Q: How does a binder grip a surface where acidic side chains and an arginine sit beside exposed hydrophobic patches? That is the problem at this site on mitochondrial Nudix hydrolase 17 from Pentapetalae.

The target sequence is: MGVEKMVCLASRTGRQFQRYNKGRRQVVGCVPYRFKLSNDGKISDEVEVLVISSQKGHALMFPKGGWELDESVEEAASRECLEEAGVLGNVEHQLGKWDFLSKSRGTYYEGLMFPMLVTEQLELWPEQHVRQRIWMNVTEAREACRDWWMKEALDVLVERLSSPMNQPKEEKTMSISIETMC

The starting minibinder, 91 residues long, is: LEQFKQLILKLIARALIREYRRRGGGEAFRALIREVLRRYFPEATDRERLMALRKYARERARRAAREGPPGAERARDLRALRREVHKALKE

A: It has to match both charge and shape, since burying a charge without a partner is costly. All the structures and binding outcomes here come from computation, not measurement. Each variant makes replacements in the running best binder, initially the starting design.

Q: What does R74Y do, in helix 4?

A: Predicted affinity falls. Binder Arg74 lies against target Phe17 and forms a salt bridge with target Asp70. Tyrosine cannot supply that charge, a likely cause, though the variant has no reliable pose to inspect.

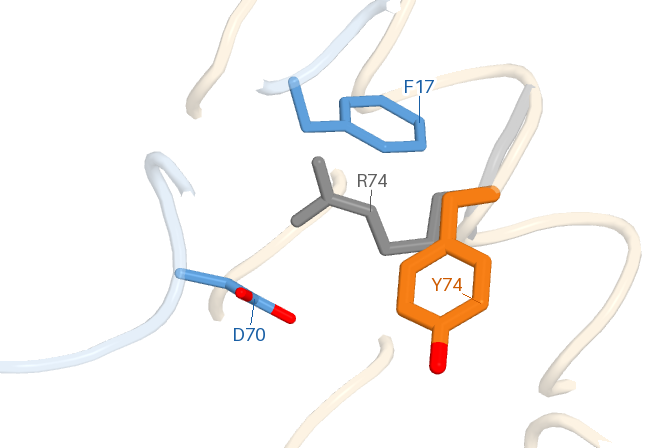
R74Y overlaid on the earlier pose near target Phe17 and Asp70, with the old side chain gray, the new orange and target residues blue. Each close-up shows one of several predicted models, with close polar atoms joined by dashes; only those that persist from model to model count as bonds in the text.

Q: And L11E with R60E?

A: Predicted affinity falls steeply. Binder Leu11 touches target Leu82 and Pro126, while binder Arg60 pairs with target Asp70. The glutamates plausibly put charge on a hydrophobic patch and repel the aspartate, but the pose is uncertain and their effects cannot be separated.

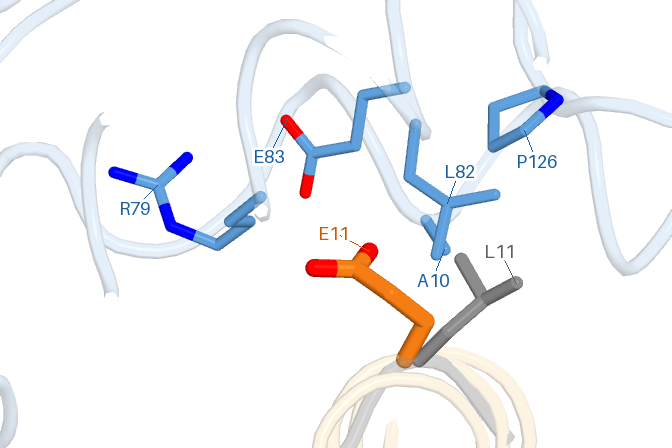
L11E overlaid on the earlier pose near target Ala10, Arg79, Leu82, Glu83 and Pro126.

Q: What about K10N with R63T?

A: There is a large fall in predicted affinity, and no dependable pose. Binder Lys10 forms salt bridges with target Glu68, Asp70 and Glu71, whereas binder Arg63 only grazes that aspartate. Losing the lysine seems the likelier cause.

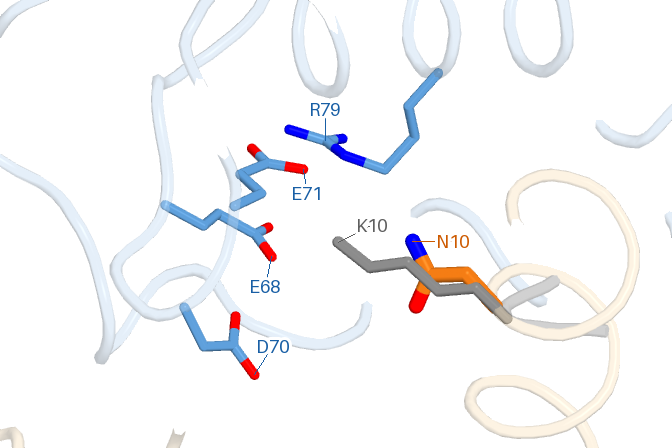
K10N beside target Glu68, Asp70, Glu71 and Arg79.

Q: How do L7V and L11V fare, in helix 1?

A: Predicted affinity rises sharply, making this the running best. Binder Val7 still meets target Ser78, Arg79 and Leu82, and binder Val11 adds target Glu83 to Leu82 and Pro126. Binder Arg74 gains a salt bridge to target Glu68, although binder Phe4 loses some packing. Shorter hydrophobic side chains may seat the helix better, but neither valine can be credited alone.

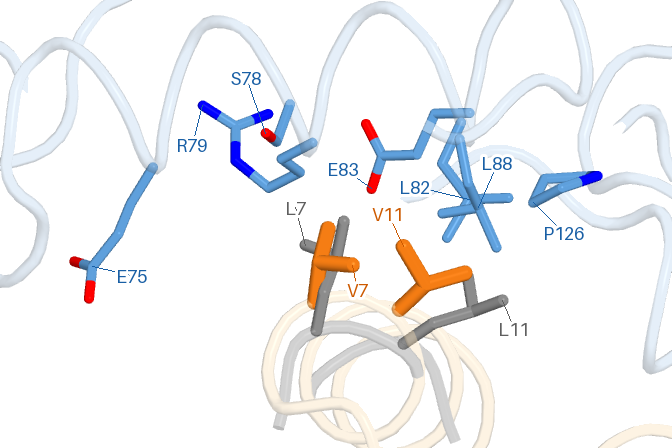
L7V and L11V against target Ser78, Arg79, Leu82, Glu83 and Pro126.

Q: What happens with E35M, in helix 2?

A: Predicted affinity falls a long way. Binder Glu35 rests on target Val3, which the methionine scarcely reaches. That small difference does not explain so large a loss.

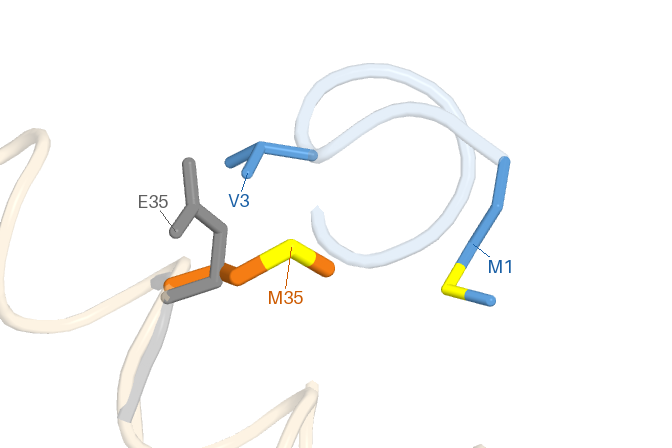
E35M near target Met1 and Val3.

Q: And R14E with A15E, in helix 1?

A: The pair brings a steep fall in predicted affinity. Binder Arg14 bridges to target Glu68 and Glu83, so glutamate there probably turns attraction into repulsion. Binder Glu15 touches target Met6 more fully than alanine does, evidently without compensating.

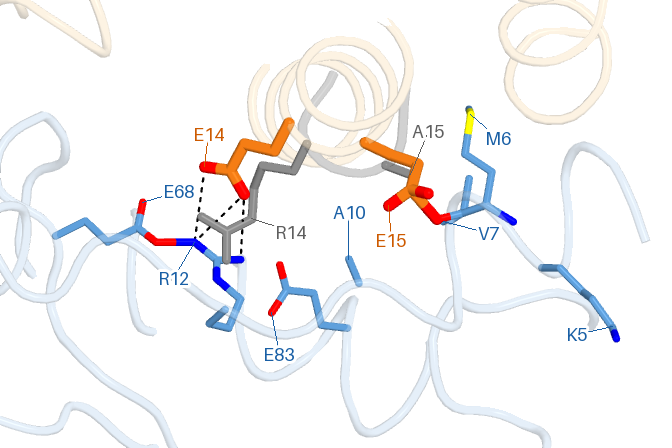
R14E and A15E near target Met6, Glu68 and Glu83.

Q: What comes of combining V7S, R14L and L32V?

A: Predicted affinity falls heavily. Binder Ser7 hydrogen-bonds to target Ser78 but leaves target Leu82. Binder Leu14 cannot make the arginine's salt bridges, and binder Val32 largely withdraws from target Val3 and Met6. Any of these losses could contribute.

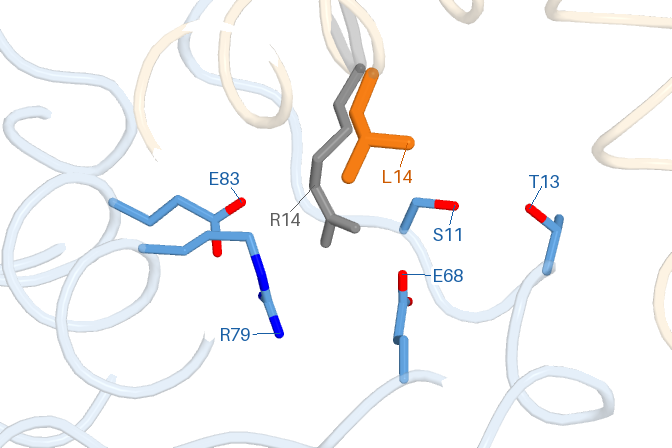
R14L among target Ser11, Thr13, Glu68, Arg79 and Glu83.

Q: How about E67L, in helix 3?

A: Predicted affinity rises, and this becomes the running best. Binder Glu67 touches target Leu69, while leucine reaches target Phe17 as well. A nonpolar side chain appears to suit this hydrophobic pair, even though binder Lys10 loses its bridge to target Glu68.

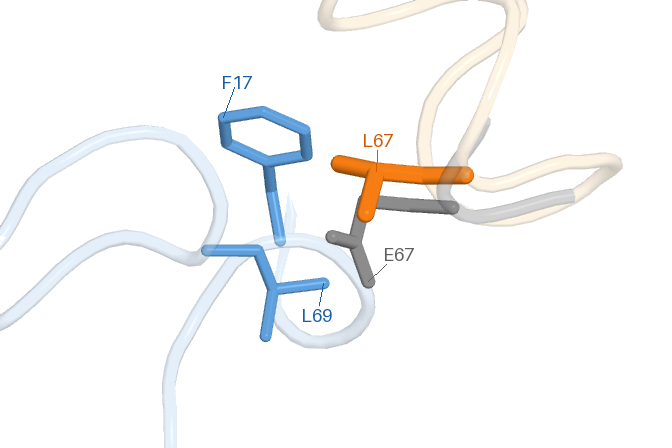
E67L beside target Phe17 and Leu69.

Q: And I12L with R60N?

A: Predicted affinity is about level, so neither is kept. Binder position 12 makes no lasting contact either way. Binder Asn60 drops the arginine's hydrogen bond to the backbone of target Asp70, suggesting that bond is dispensable here.

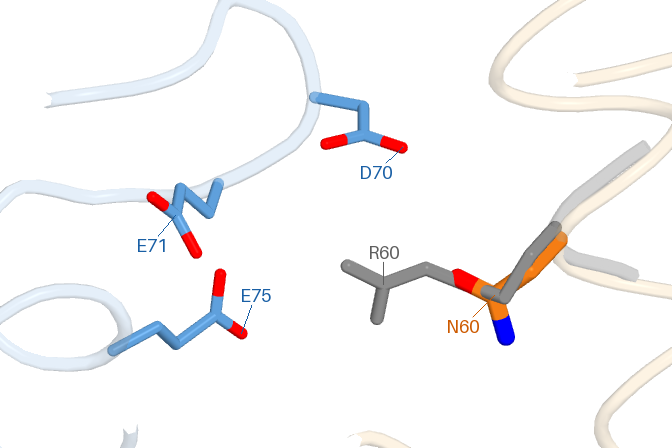
R60N near target Asp70, Glu71 and Glu75.

Q: What do L1M, V36Q and R39F do together?

A: Predicted affinity rises, and all three enter the running best. Binder position 1 has no stable contact before or after. In helix 2, Gln36 keeps target Met6 and adds target Leu9, while binder Phe39 keeps target Leu124 but leaves target Val3. Binder Arg18 gains a hydrogen bond to the backbone of target Ala10, and binder Lys10 regains target Glu68. Glutamine's longer reach may help, but its effect is not isolated.

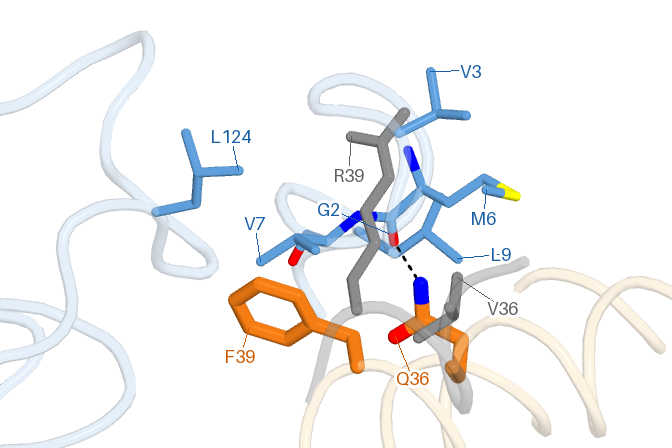
V36Q and R39F near target Val3, Met6, Leu9 and Leu124.

Q: What does R63K do, in helix 3?

A: Predicted affinity holds steady, and the arginine stays. Both side chains lie against target Asp70 and hydrogen-bond to its backbone, consistent with a conservative replacement.

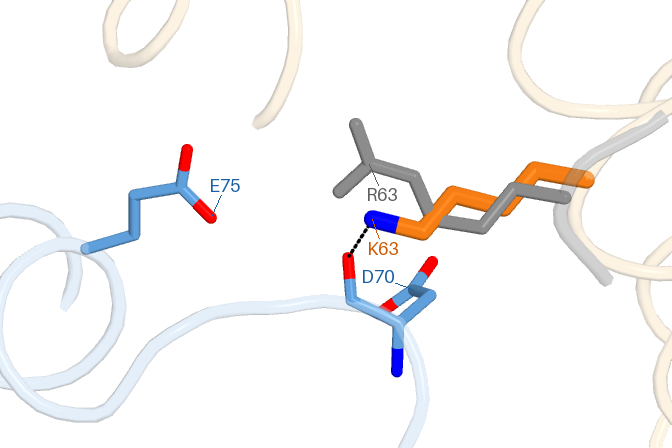
R63K beside target Asp70 and Glu75.

Q: And R14Y with F39I?

A: This variant's predicted affinity falls. Binder Tyr14 hydrogen-bonds to target Asp70, but gives up the arginine's bridges to target Glu68 and Glu83 and its hydrogen bond to target Thr13. Binder Ile39 keeps target Leu124 and adds target Val7, so the lost charge is the likelier cause.

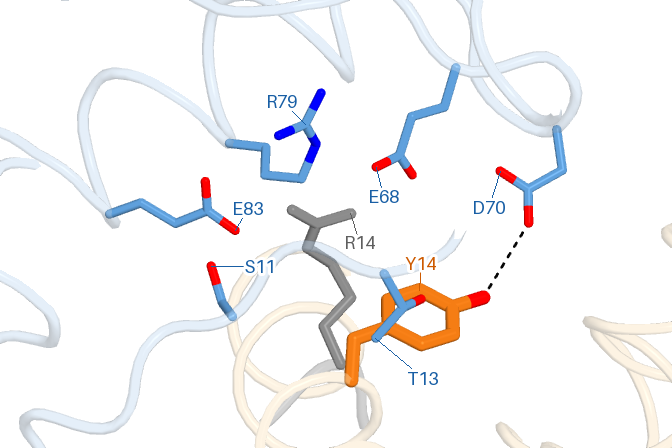
R14Y among target Thr13, Glu68, Asp70, Arg79 and Glu83.

Q: How does R63I fare?

A: Predicted affinity hardly moves, and the running best stands. Isoleucine only brushes target Asp70 and loses the backbone hydrogen bond, which apparently contributes little.

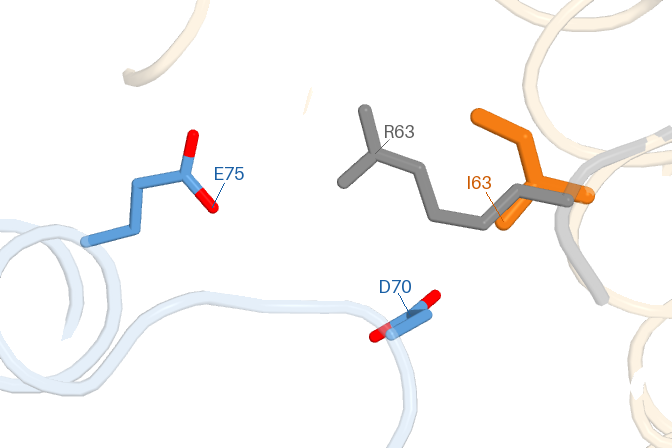
R63I near target Asp70 and Glu75.

Q: What about F39E with R63Y?

A: Predicted affinity is essentially unchanged, so neither carries forward. Binder Glu39 still rests on target Leu124, and binder Tyr63 meets target Asp70 without the hydrogen bond. Both positions seem tolerant, though opposing effects could cancel.

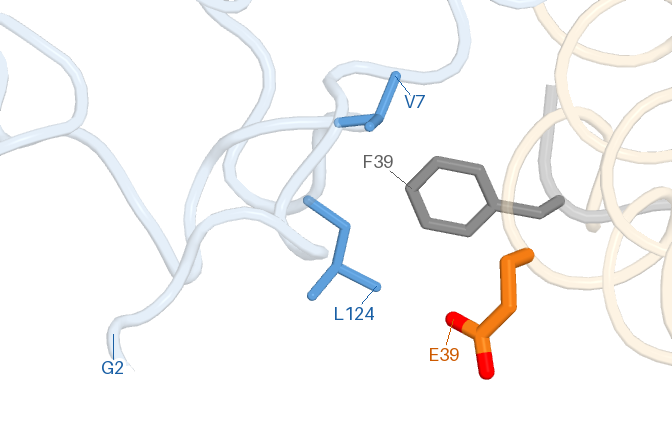
F39E near target Gly2, Val7 and Leu124.

Q: And V7L, I8V and Q36V together?

A: They produce a fall in predicted affinity. Binder Leu7 reaches target Leu82, which the valine no longer touches in the running best. However, shortening binder Ile8 loses target Leu88, and binder Val36 loses target Leu9. Two replacements undo parts of earlier gains, which fits the result without identifying a single cause.

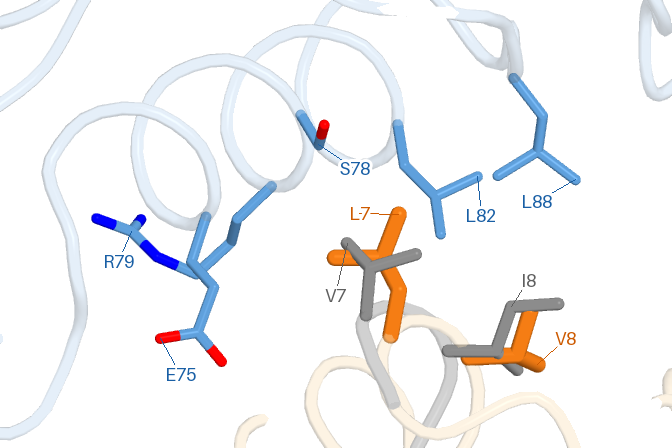
V7L and I8V against target Ser78, Arg79, Leu82 and Leu88.

Q: What follows from V7E, R14E and F39R?

A: Predicted affinity falls sharply, and the pose shifts. Binder Glu14 faces target Glu68 and Glu83, and binder Lys10 loses its bridges to target Asp70 and Glu71. New hydrogen bonds, from binder Glu7 to target Ser78 and from binder Arg39 to the backbone of target Glu4, seem unable to offset the disrupted charge pairing.

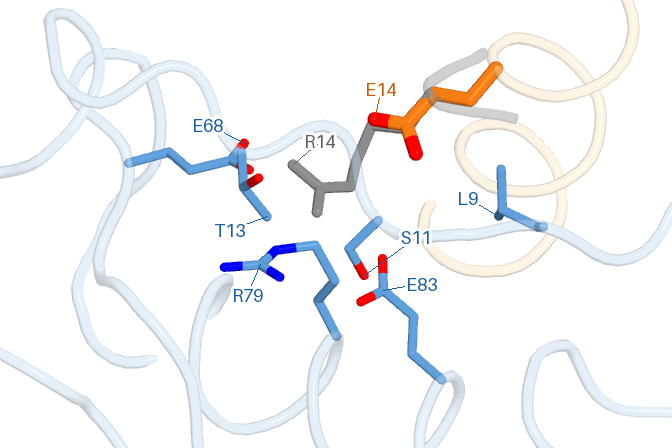
R14E among target Leu9, Thr13, Glu68, Arg79 and Glu83.

Q: How about R74N?

A: Predicted affinity falls. Binder Asn74 keeps target Phe17 and hydrogen-bonds to target Asp70, but the salt bridges to target Glu68 and Asp70 disappear. Together with the tyrosine result, this suggests that positive charge matters here.

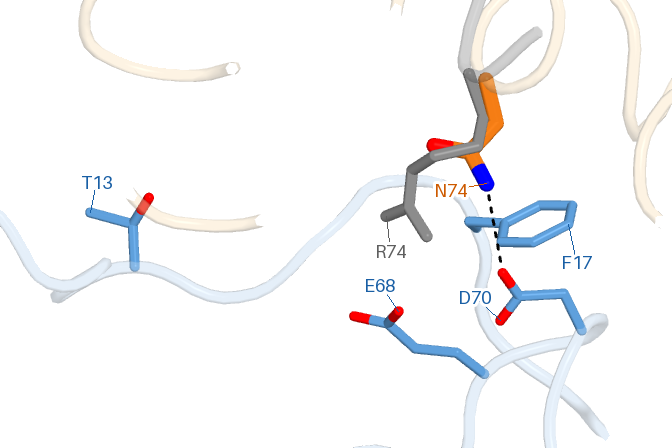
R74N beside target Thr13, Phe17, Glu68 and Asp70.

Q: And F39H?

A: Predicted affinity stays much the same, and phenylalanine remains. Histidine preserves the contact with target Leu124 and adds a hydrogen bond to its backbone, perhaps only repaying the cost of taking a polar ring out of water.

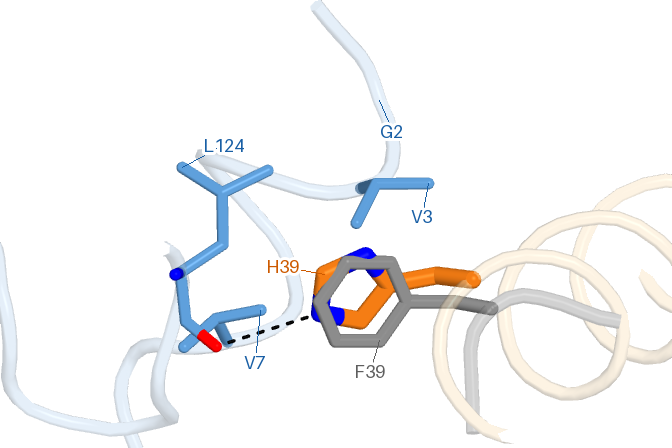
F39H near target Val3, Val7 and Leu124.

Q: Which design is best overall?

A: The one carrying L1M, L7V, L11V, V36Q, R39F and E67L. Its predicted affinity is far above the starting design's, and its interface is modelled with confidence.

Its sequence is: MEQFKQVILKVIARALIREYRRRGGGEAFRALIREQLRFYFPEATDRERLMALRKYARERARRAARLGPPGAERARDLRALRREVHKALKE

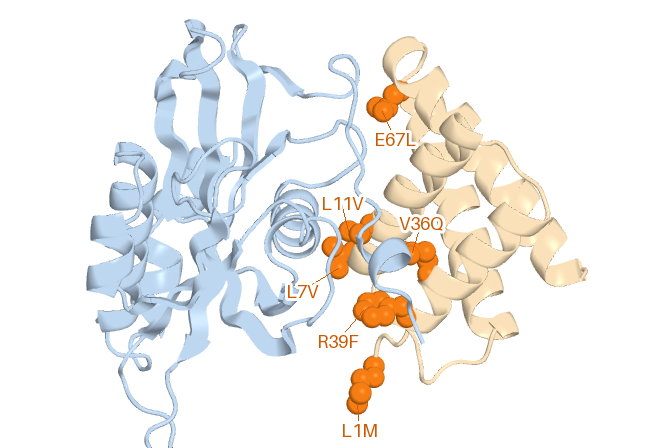
The final complex, with the target pale blue, the binder pale orange and side chains that differ from the start as orange spheres.

Q: What does this target want from a binder?

A: The predictions favor positive side chains at binder positions 10, 14 and 74, facing the acidic group of target Glu68, Asp70, Glu71 and Glu83. Only Arg74 is tested alone, but every variant that removes one of these charges loses predicted affinity.

Around them, the predictions favor hydrophobic fit: valines at binder positions 7 and 11, as a pair, against the target helix bearing Arg79 and Leu82, and binder Leu67 on target Phe17 and Leu69. Binder Leu32 and Gln36 cover target Met6 and Leu9, and binder Ile8 covers target Leu88, though their support comes from combined replacements. Binder positions 39 and 63 appear to accept varied chemistry.

The predictions argue against acids at binder position 14 and, less certainly, at 11 or 60. They also disfavor methionine in place of binder Glu35, for reasons the contacts leave open.